# Substitutions in a minibinder for a Burkholderiaceae porin

The binder covers a broad surface of a porin domain-containing protein from Burkholderiaceae. This surface is made of β-strands, loops and short helical stretches, with many arginines and lysines set among acidic, polar and aromatic side chains. Every structure and outcome here comes from computation, and no affinity has been measured.

Target sequence: MVKRRSIGAACLLACVGAAHAAGNSLQIYGTVDDGLTYVSNQGGGRLFKMDAGIGQPDRFGIKGREDLGGGLAAVFQLEQGFNTSSGALINSGVEWNRQAWVGLASDRLGTVSIGHQTDFMQDVSIRFSNGFWQHNLYAYHPGNLDNLANSSQIDNAVKWNSTSFHGLTGGLMYGFAGGNAQGRTAGAYLKYDNGALSMAATYVSINKRTFDFSSRLGISSIFGQSALSATNLFKSDAVNNTGIGASYRISSRWNVHALYTRSEVRAPGGSGNMFNYDVGTEYRVTEANALTLGYSYSSFNHTHYNQIEAGDLYSFSKRTQLQAQVTYIGATGNNHAASYPIGASSNHDQMLLRVGMYHSF

Starting binder, 80 residues: MRYSRAYYKYKDKWYLAEAIDFDSGSDDEFTIYFFDVDTDKILKSVTIYYPGAYDLKLIGASPDGYLYYQLDDRLFKLKI

Structure prediction before any mutation:
């Protein structure tokens, strides 16, 4: 390879800009994740299942960059989600359900992208959550109202991300109504990175978002809507998500993080808030072996959820990892315990035991 | 999350550089953390914004005080 032999030399050392100005890039990438999960109670029964995409979302994508000169580049990304256990697409009939967009990137002004895109709760706030640091989808929040688990993407979206200025970055987004029956979306974030500290605040408002409250939370009636089911989804006027989070690198081996999210659900028959408080830690006992511990408290619809999870993440390499994880959720008040995406137990408790692996390419 | 690490010696002292690629959504930025190996304290962090890149690999440092890194197939440097 030419870069290995000739390139330790001074010409490349002097010209970072010349290296990336020299051409185009295209990357084919993906993640394949599967595992075995024991569920103590799903709708009254114990369940042993193969459950894909829990450690990392199963995905296949293509992304690329074309240098246009003058510090400007064209960029794009196409990304599909799939289920490793079945080979099925996550969204039947939707090829690029996770991302499909094209954009212009400026070294000075940031990046503008247009198309089918993630919102800022997924882009920014997720990085302070237990689900993210533990590689454990079950460690996100009940019902996924805050969208950290990326169950909803934004059609017809224009997104701007700034460059970094003294550790400060920000973004704005707007999604036009008319795509997939979803209403307009608007969002903004501000993020600060300095040394050991990373922190951000995010706001996203989505009109006409639907929820499967029955399957995900065991809720059949709320905010003036009744007989909710997998075929009669809850229809909001708006969902307004706020995220405020931080992480701190105590050392090269130890990270702590905390996240607050608020999801305001508005509908003609009423409104309410889901609050999530999420704290956790990752400690690397070796470079290959990390231990995780997390706790979250959630409040929604007169129900209080307490969730604790622990994990052992063993990395064979940068791209291949094994996981062993336990997740417990307890609920008091109106509704049963319900881990995302498993859904409701028949009582106030649910335990999940998982072993799994992923490979990223 | 994907990590790349390089230990390097500069002016008779050991350092650790660790790059984190937060592979979530439209993540177009990478953060490199610098640590003093003896104390394991963070010295600084640098955020690299390079839309369209997928993978960052740390190569190592040179005696002239630069850390070299690779974004996909392109080589870059930054002042330590």
């Amino acid at each position: 390879m030419v870069k290995r032999r000739s390139i330790g030399a001074a010409c490349l050392l002097a010209c970072v800009g010349a290296a990336h100005a020299a051409g185009n890039s295209l990357q084919i990438y993906g993640t394949v994740d599967d595992g075995l999960t024991y569920v103590s109670n799903q709708g009254g029964g114990r369940l042993f299942k193969m459950d894909a995409g829990i450690g990392q979302p199963d995905r296949f994508g293509i992304k690329g960059r074309e240098d246009l000169g003058g510090g400007l580049a064209a960029v794009f990304q196409l990304e599909q989600g799939f289920n490793t256990s079945s080979g099925a697409l996550i969204n039947s009939g939707v090829e690029w359900n996770r991302q499909a967009w094209v954009g212009l990137a400026s070294d000075r002004l940031g990046t503008v992208s247009i198309g089918h895109q993630t919102d800022f709760m997924q882009d920014v706030s997720i990085r302070f959550s237990n689900g993210f640091w533990q590689h454990n989808l079950y460690a996100y929040h009940p019902g996924n109202l805050d969208n950290l688990a990326n169950s909803s993407q934004i059609d017809n979206a224009v997104k701007w991300n700034s460059t970094s200025f003294h550790g400060l970055t920000g973004g704005l987004m707007y999604g036009f109504a008319g795509g997939n029956a979803q209403g307009r979306t608007a969002g903004a974030y501000l993020k600060y990175d300095n040394g050991a500290l990373s922190m951000a605040a995010t706001y996203v408002s989505i009109n006409k978002r639907t929820f499967d409250f029955s399957s995900r939370l065991g809720i059949s009636s709320i905010f003036g809507q009744s007989a909710l089911s997998a075929t009669n989804l809850f229809k909001s006027d708006a969902v307004n998500n706020t995220g405020i989070g931080a992480s701190y690198r105590i050392s090269s081996r130890w990270n702590v993080h905390a996240l607050y999210t608020r999801s305001e659900v508005r509908a003609p028959g009423g409104s309410g808030n889901m609050f999530n408080y999420d704290v956790g830690t990752e400690y690397r006992v070796t470079e290959a072996n990390a231990l995780t511990l997390g706790y979250s408290y959630s409040s929604f619809n007169h129900t209080h959820y307490n969730q604790i999870e622990a994990g052992d993440l063993y990395s064979f390499s940068k791209r291949t990892q094994l996981q062993a994880q336990v997740t417990y959720i307890g609920a008091t008040g109106n509704n049963h315990a319900a881990s995302y995406p498993i859904g409701a137990s028949s009582n106030h408790d649910q335990m999940l035991l998982r072993v799994g692996m992923y490979h990223s390419f | 999350m994907r990590y790349s690490r390089a230990y390097y010696k500069y002016k008779d002292k050991w350092y650790l550089a660790e790059a984190i690629d937060f592979d979530s959504g439209s993540d177009d930025e990478f953060t490199i953390y610098f640590f003093d190996v003896d104390t394991d304290k963070i010295l600084k962090s640098v955020t690299i914004y390079y839309p369209g890149a997928y993978d960052l690999k740390l190569i190592g440092a040179s005696p002239d005080g630069y850390l070299y890194y690779q974004l996909d197939d392109r080589l870059f440097k930054l002042k330590i």

Each mutant is built on and compared with the baseline, the best design up to that point.

## p.Asp40Trp and p.Tyr68Phe

Binder Asp40, in a loop, hydrogen-bonds to target Ser251 and Ser252, while strand residue Tyr68 has no lasting contact with the target. The mutant is a much poorer predicted binder, and the baseline stands.

Trp40 only grazes the serines, Phe68 makes no regular contact, and binder Arg5 loses its hydrogen bond to the target Ser252 backbone. Lost polar contacts may contribute, but neither substitution is tested alone.

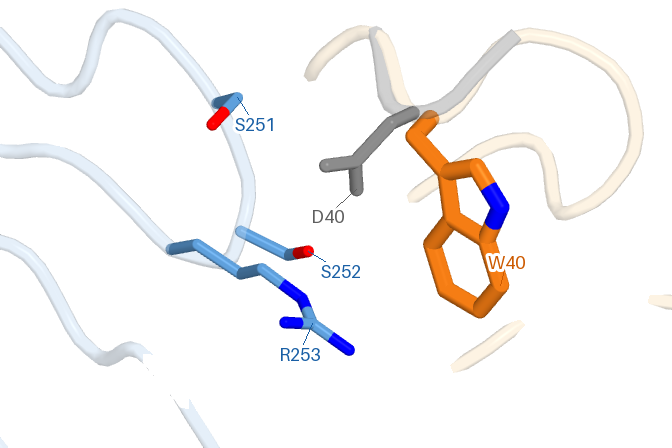
The p.Asp40Trp site beside target Ser251, Ser252 and Arg253, with the old side chain gray, the new one orange and target residues blue. Each close-up shows one of several predicted models, with close polar atoms joined by dashes; a bond that most other predictions lack is treated as absent in the text.

## p.Ser26Ile and p.Tyr50Gln

Both positions lie in binder loops: Ser26 brushes a patch including target Trp101, Asp123 and Lys159, and Tyr50 rests against target Arg65. Predicted affinity is essentially unchanged, so neither substitution is kept.

Ile26 leans on target Asp123, while Gln50 hardly reaches Arg65. Binder Pro51 also loses its backbone hydrogen bond to that arginine. Gains and losses may cancel, or all may be minor.

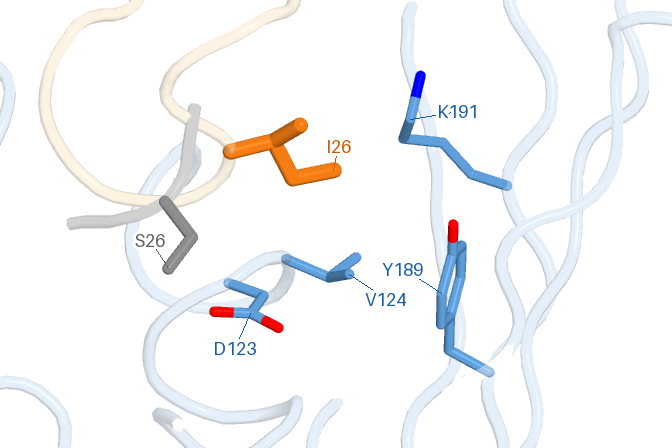
The p.Ser26Ile site near target Asp123, Val124, Tyr189 and Lys191, with the old binder superposed on the new pose.

## p.Tyr3Pro and p.Asp55Leu

Tyr3, in the binder's first strand, lies against target Arg284 and hydrogen-bonds to it. Binder loop residue Asp55 forms salt bridges with target Lys318 and Arg319. The predicted effect is negative, and the pair is dropped.

Pro3 still touches Arg284, but without the hydrogen bond, and Leu55 cannot form salt bridges. Removing an acid from a basic patch is a plausible cost, as is placing proline, which lacks a backbone NH, in a strand.

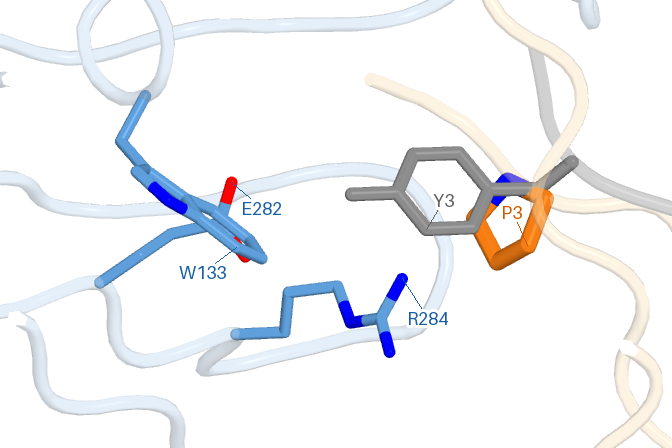
The p.Tyr3Pro site with target Trp133, Glu282 and Arg284.

## p.Leu16Tyr and p.Tyr50Asn

Leu16, in the binder's second strand, just reaches target Ser252, and Tyr50 lies along target Arg65. Predicted affinity decreases, leaving the baseline in place.

Tyr16 gains a hydrogen bond to Ser252, but binder Arg5 loses its own, and binder Phe35 loses contact with target Ser251. Asn50 makes little contact with Arg65. Glutamine gives up the same packing in a mutant with no net change, so crowding by Tyr16 is a possible, though unisolated, cause.

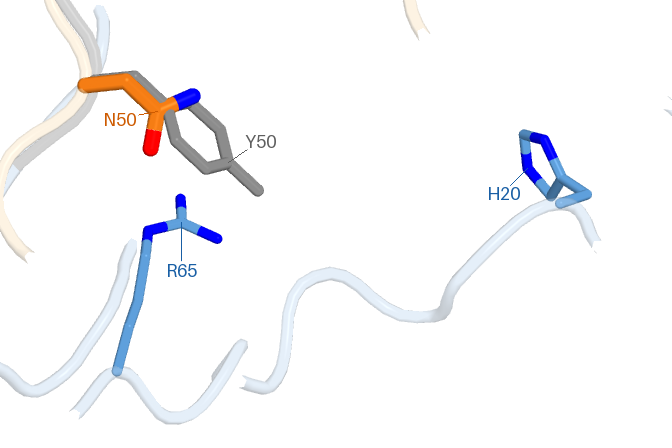
The p.Tyr50Asn site with target His20 and Arg65.

## p.Arg74Gln

Binder strand residue Arg74 hydrogen-bonds to the target Gly23 backbone and pairs with target Asp67, close to the similarly charged target Arg65. The predicted effect is neutral, and Arg74 stays.

Gln74 keeps the Gly23 contacts while shedding both the salt bridge and the repulsion, which probably offset each other.

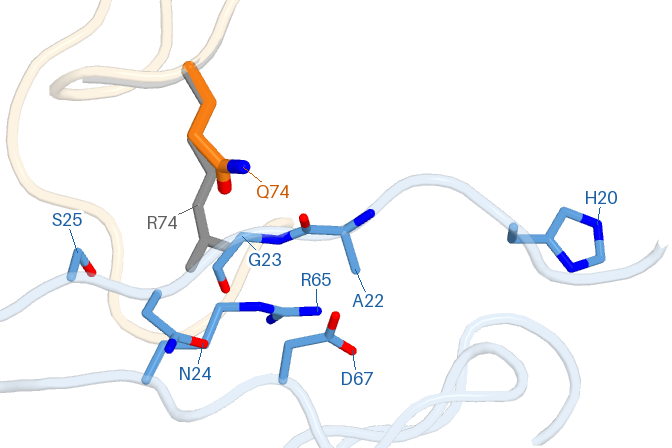
The p.Arg74Gln site among target Gly23, Arg65 and Asp67.

## p.Asp72Asn

Binder Asp72 sits in a loop against target Gln27. The mutant is a comparable predicted binder and is not adopted.

Asn72 only skims target Ser25 and Gln27, and the binder Gly25 backbone loses hydrogen bonds to target Gln99 and Gln122. Asp72 has no salt bridge to give up, which may explain why its charge is dispensable.

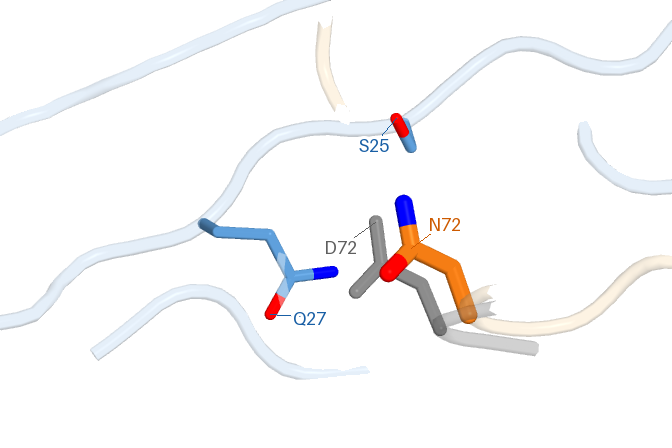
The p.Asp72Asn site beside target Ser25 and Gln27.

## p.Ser45Gln

Ser45, in the binder's fourth strand, touches target Gly195 and hydrogen-bonds to its backbone. Predicted affinity holds level, so the baseline keeps serine.

The longer Gln45 spreads across target Asp193 to Gly195 and adds hydrogen bonds to Ser198 and the Leu197 backbone. These bring no evident benefit, perhaps because fixing a flexible polar side chain and displacing its water costs as much as it returns.

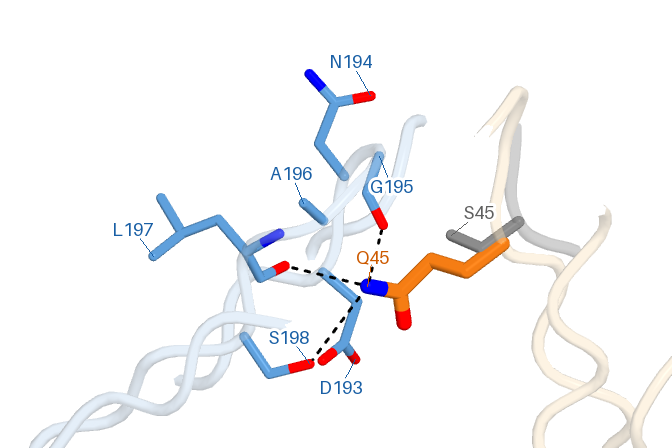
The p.Ser45Gln site along target Asp193 through Ser198.

## p.Phe76Ala

Binder strand residue Phe76 has no persistent target contact. The predicted effect is negligible, and the substitution is left behind.

Ala76 likewise makes none, consistent with a position outside the working interface. Elsewhere, binder Tyr3 gains a hydrogen bond to target Glu282 without apparent benefit.

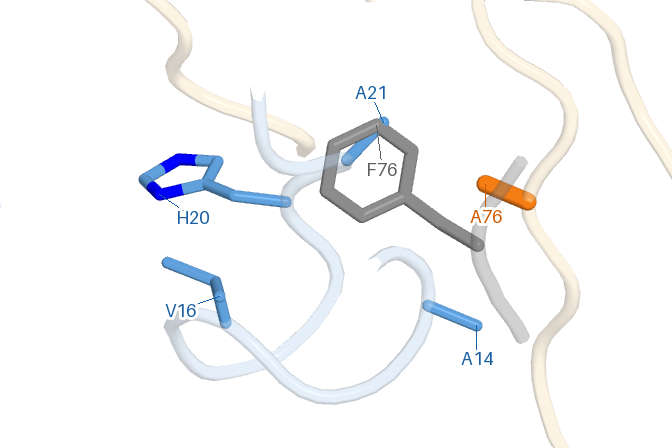
The p.Phe76Ala site with target Ala14, Val16, His20 and Ala21.

## p.Ala53Asp and p.Leu75Ala

The backbone of binder loop residue Ala53 hydrogen-bonds to target Lys63, whereas strand residue Leu75 has no regular target partner. Predicted affinity decreases sharply, and both are discarded.

The binder settles in a different position. Asp53 presses against target Gln27 and Lys63, with neither the backbone hydrogen bond nor a salt bridge, and Ala75 grazes target Ala14. The loop may not accommodate aspartate, or trimming Leu75 may loosen the binder's own packing.

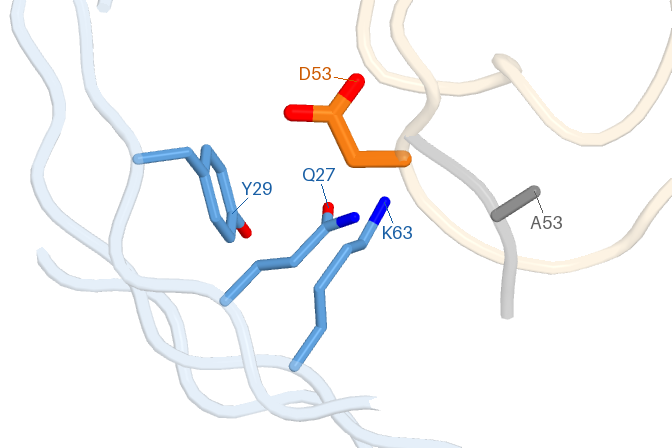
The p.Ala53Asp site with target Gln27, Tyr29 and Lys63.

## p.Asp27Gln

Binder Asp27, in a loop, makes only glancing contact with target Lys63. The mutant is a better predicted binder and becomes the baseline.

Binder Gln27 lies against target Asp123 and hydrogen-bonds to target Asn161. The neighbouring binder Ser26 gains backbone hydrogen bonds to target Thr118 and Asp123. A neutral amide can probably approach Asp123 where a carboxylate would be repelled, helping to seat the loop.

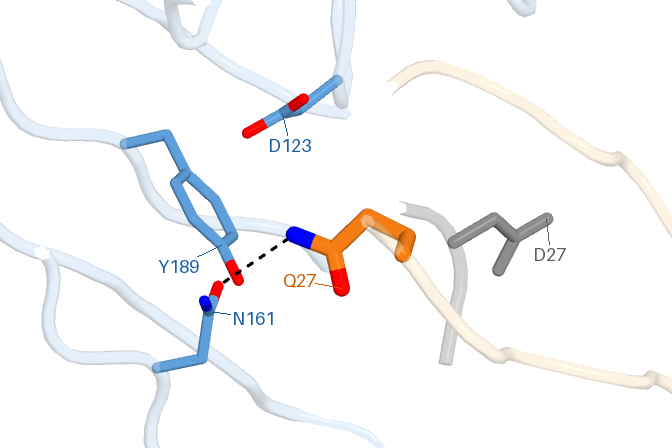
The p.Asp27Gln site with target Asp123, Asn161 and Tyr189.

## p.Phe22His and p.Glu29Asp

Binder loop residue Phe22 rests on target Arg127 and Phe132. Glu29, in the third strand, forms salt bridges with target Arg127 and Lys191 but lies near the acidic target Asp193. Predicted affinity increases, and both substitutions join p.Asp27Gln in the baseline.

His22 retains contact with Arg127 alone. The shorter Asp29 keeps the salt bridges while staying clear of Asp193, and binder Asp21 gains a salt bridge to target Lys318. Relief of repulsion is a reasonable explanation, although the credit cannot be divided between the substitutions.

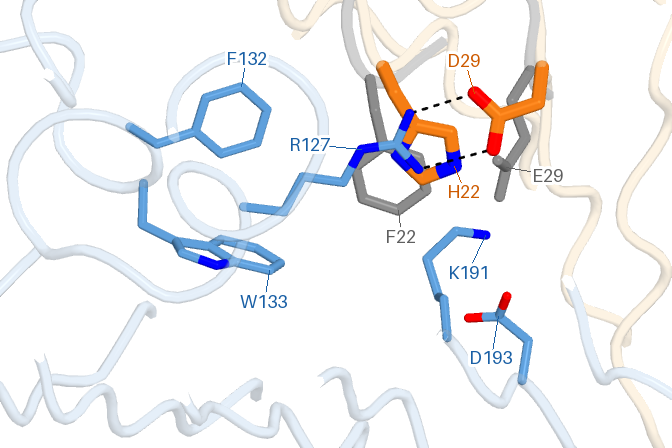
The p.Phe22His and p.Glu29Asp sites with target Arg127, Phe132, Trp133, Lys191 and Asp193.

## p.Ser26Asn and p.Thr47Lys

Binder Ser26 now touches target Trp101 and hydrogen-bonds to Lys159 and, through its backbone, to Thr118 and Asp123. Thr47, in the binder's fourth strand, brushes target Asp193. The result is a poorer predicted binder, which is set aside.

Asn26 trades the Thr118 bond for one to target Gln117. Lys47 pairs with Asp193 but brings positive charge near target Arg127 and Lys191, which may outweigh that gain. The salt bridge from binder Asp21 to target Lys318 also disappears.

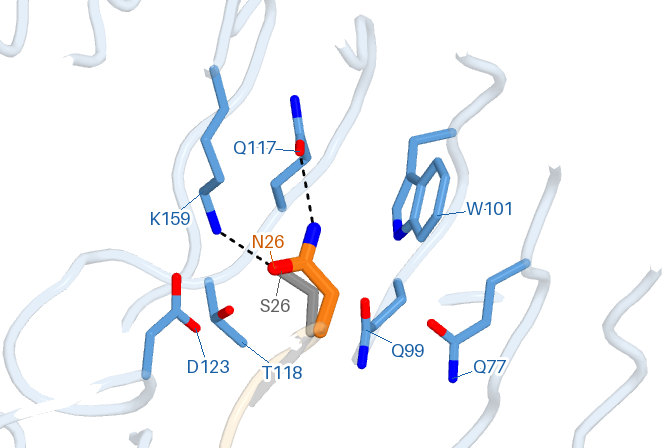
The p.Ser26Asn site among target Trp101, Gln117, Thr118, Asp123 and Lys159.

## p.Tyr3Arg and p.Asp40Trp

Binder Tyr3 lies against target Arg284, and binder Asp40 hydrogen-bonds to target Ser251 and Ser252. Predicted affinity stays about the same, as does the baseline.

Arg3 forms a salt bridge with target Glu282, though near target Arg249 and Arg284. Trp40 now rests on target Arg253 and makes a backbone-to-backbone hydrogen bond with Ser252. The earlier large loss with tryptophan therefore seems to depend on its context or on p.Tyr68Phe; Asp40 does not appear indispensable.

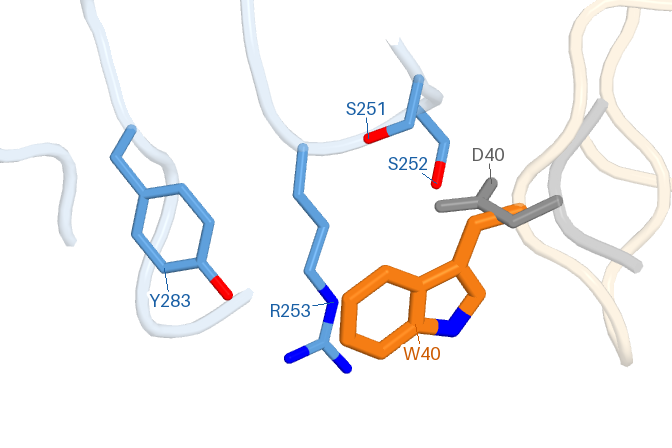
The p.Asp40Trp site with target Ser251, Ser252, Arg253 and Tyr283.

## p.His22Ile and p.Thr47Lys

Binder His22 contacts target Arg127, and binder Thr47 lightly touches target Asp193. The predicted effect is negative, and neither is carried forward.

Ile22 reaches target Phe132 as well as Arg127. Lys47 again pairs with Asp193 while sitting near target Lys191. Both mutants carrying Lys47 fall behind, which suggests that positive charge is unwelcome here, although it is never tested alone.

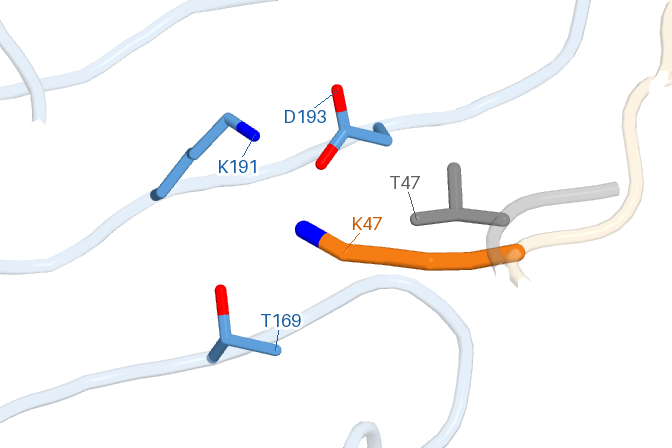
The p.Thr47Lys site with target Thr169, Lys191 and Asp193.

## The resulting design

The best design carries p.Phe22His, p.Asp27Gln and p.Glu29Asp. It is a much better predicted binder than the starting design, and its interface is modelled with confidence.

Final sequence: MRYSRAYYKYKDKWYLAEAIDHDSGSQDDFTIYFFDVDTDKILKSVTIYYPGAYDLKLIGASPDGYLYYQLDDRLFKLKI

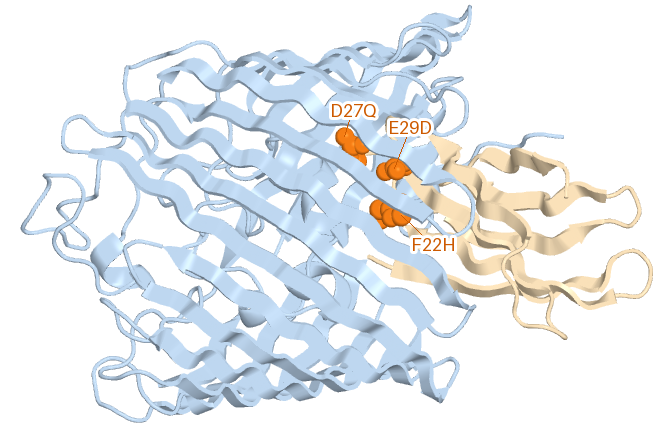
The whole final complex, with the target pale blue, the binder pale orange and side chains that differ from the start as orange spheres.

## What this target wants from a binder

The predictions favor a polar binder segment from positions 21 to 29. The clearest preference is for neutral glutamine at 27, beside target Asp123 and Asn161. Histidine at 22 and aspartate at 29 are favored as a pair, with the short acid reaching target Arg127 and Lys191 while avoiding Asp193.

Other binder acids meet the target's basic residues in the model: Glu18 with Arg249 and Arg284, Asp21 with Lys318, Asp23 with Arg59, Asp28 with Lys63, and Asp55 with Lys318 and Arg319. Binder Met1, Tyr33, Phe35 and Tyr54 supply hydrophobic and aromatic packing. Of these positions, only 55 is varied, so their importance is largely inferred from the structure.

Binder positions 45, 72, 74 and 76 tolerate the substitutions tried, without predicted gain. On the evidence of paired substitutions, the predictions caution against lysine at 47, proline at 3 with leucine at 55, tyrosine at 16 with asparagine at 50, and especially aspartate at 53 with alanine at 75. Tryptophan at 40 is a risk that varies with context. Overall, they favor matching each charge to its whole neighbourhood over simply adding contacts.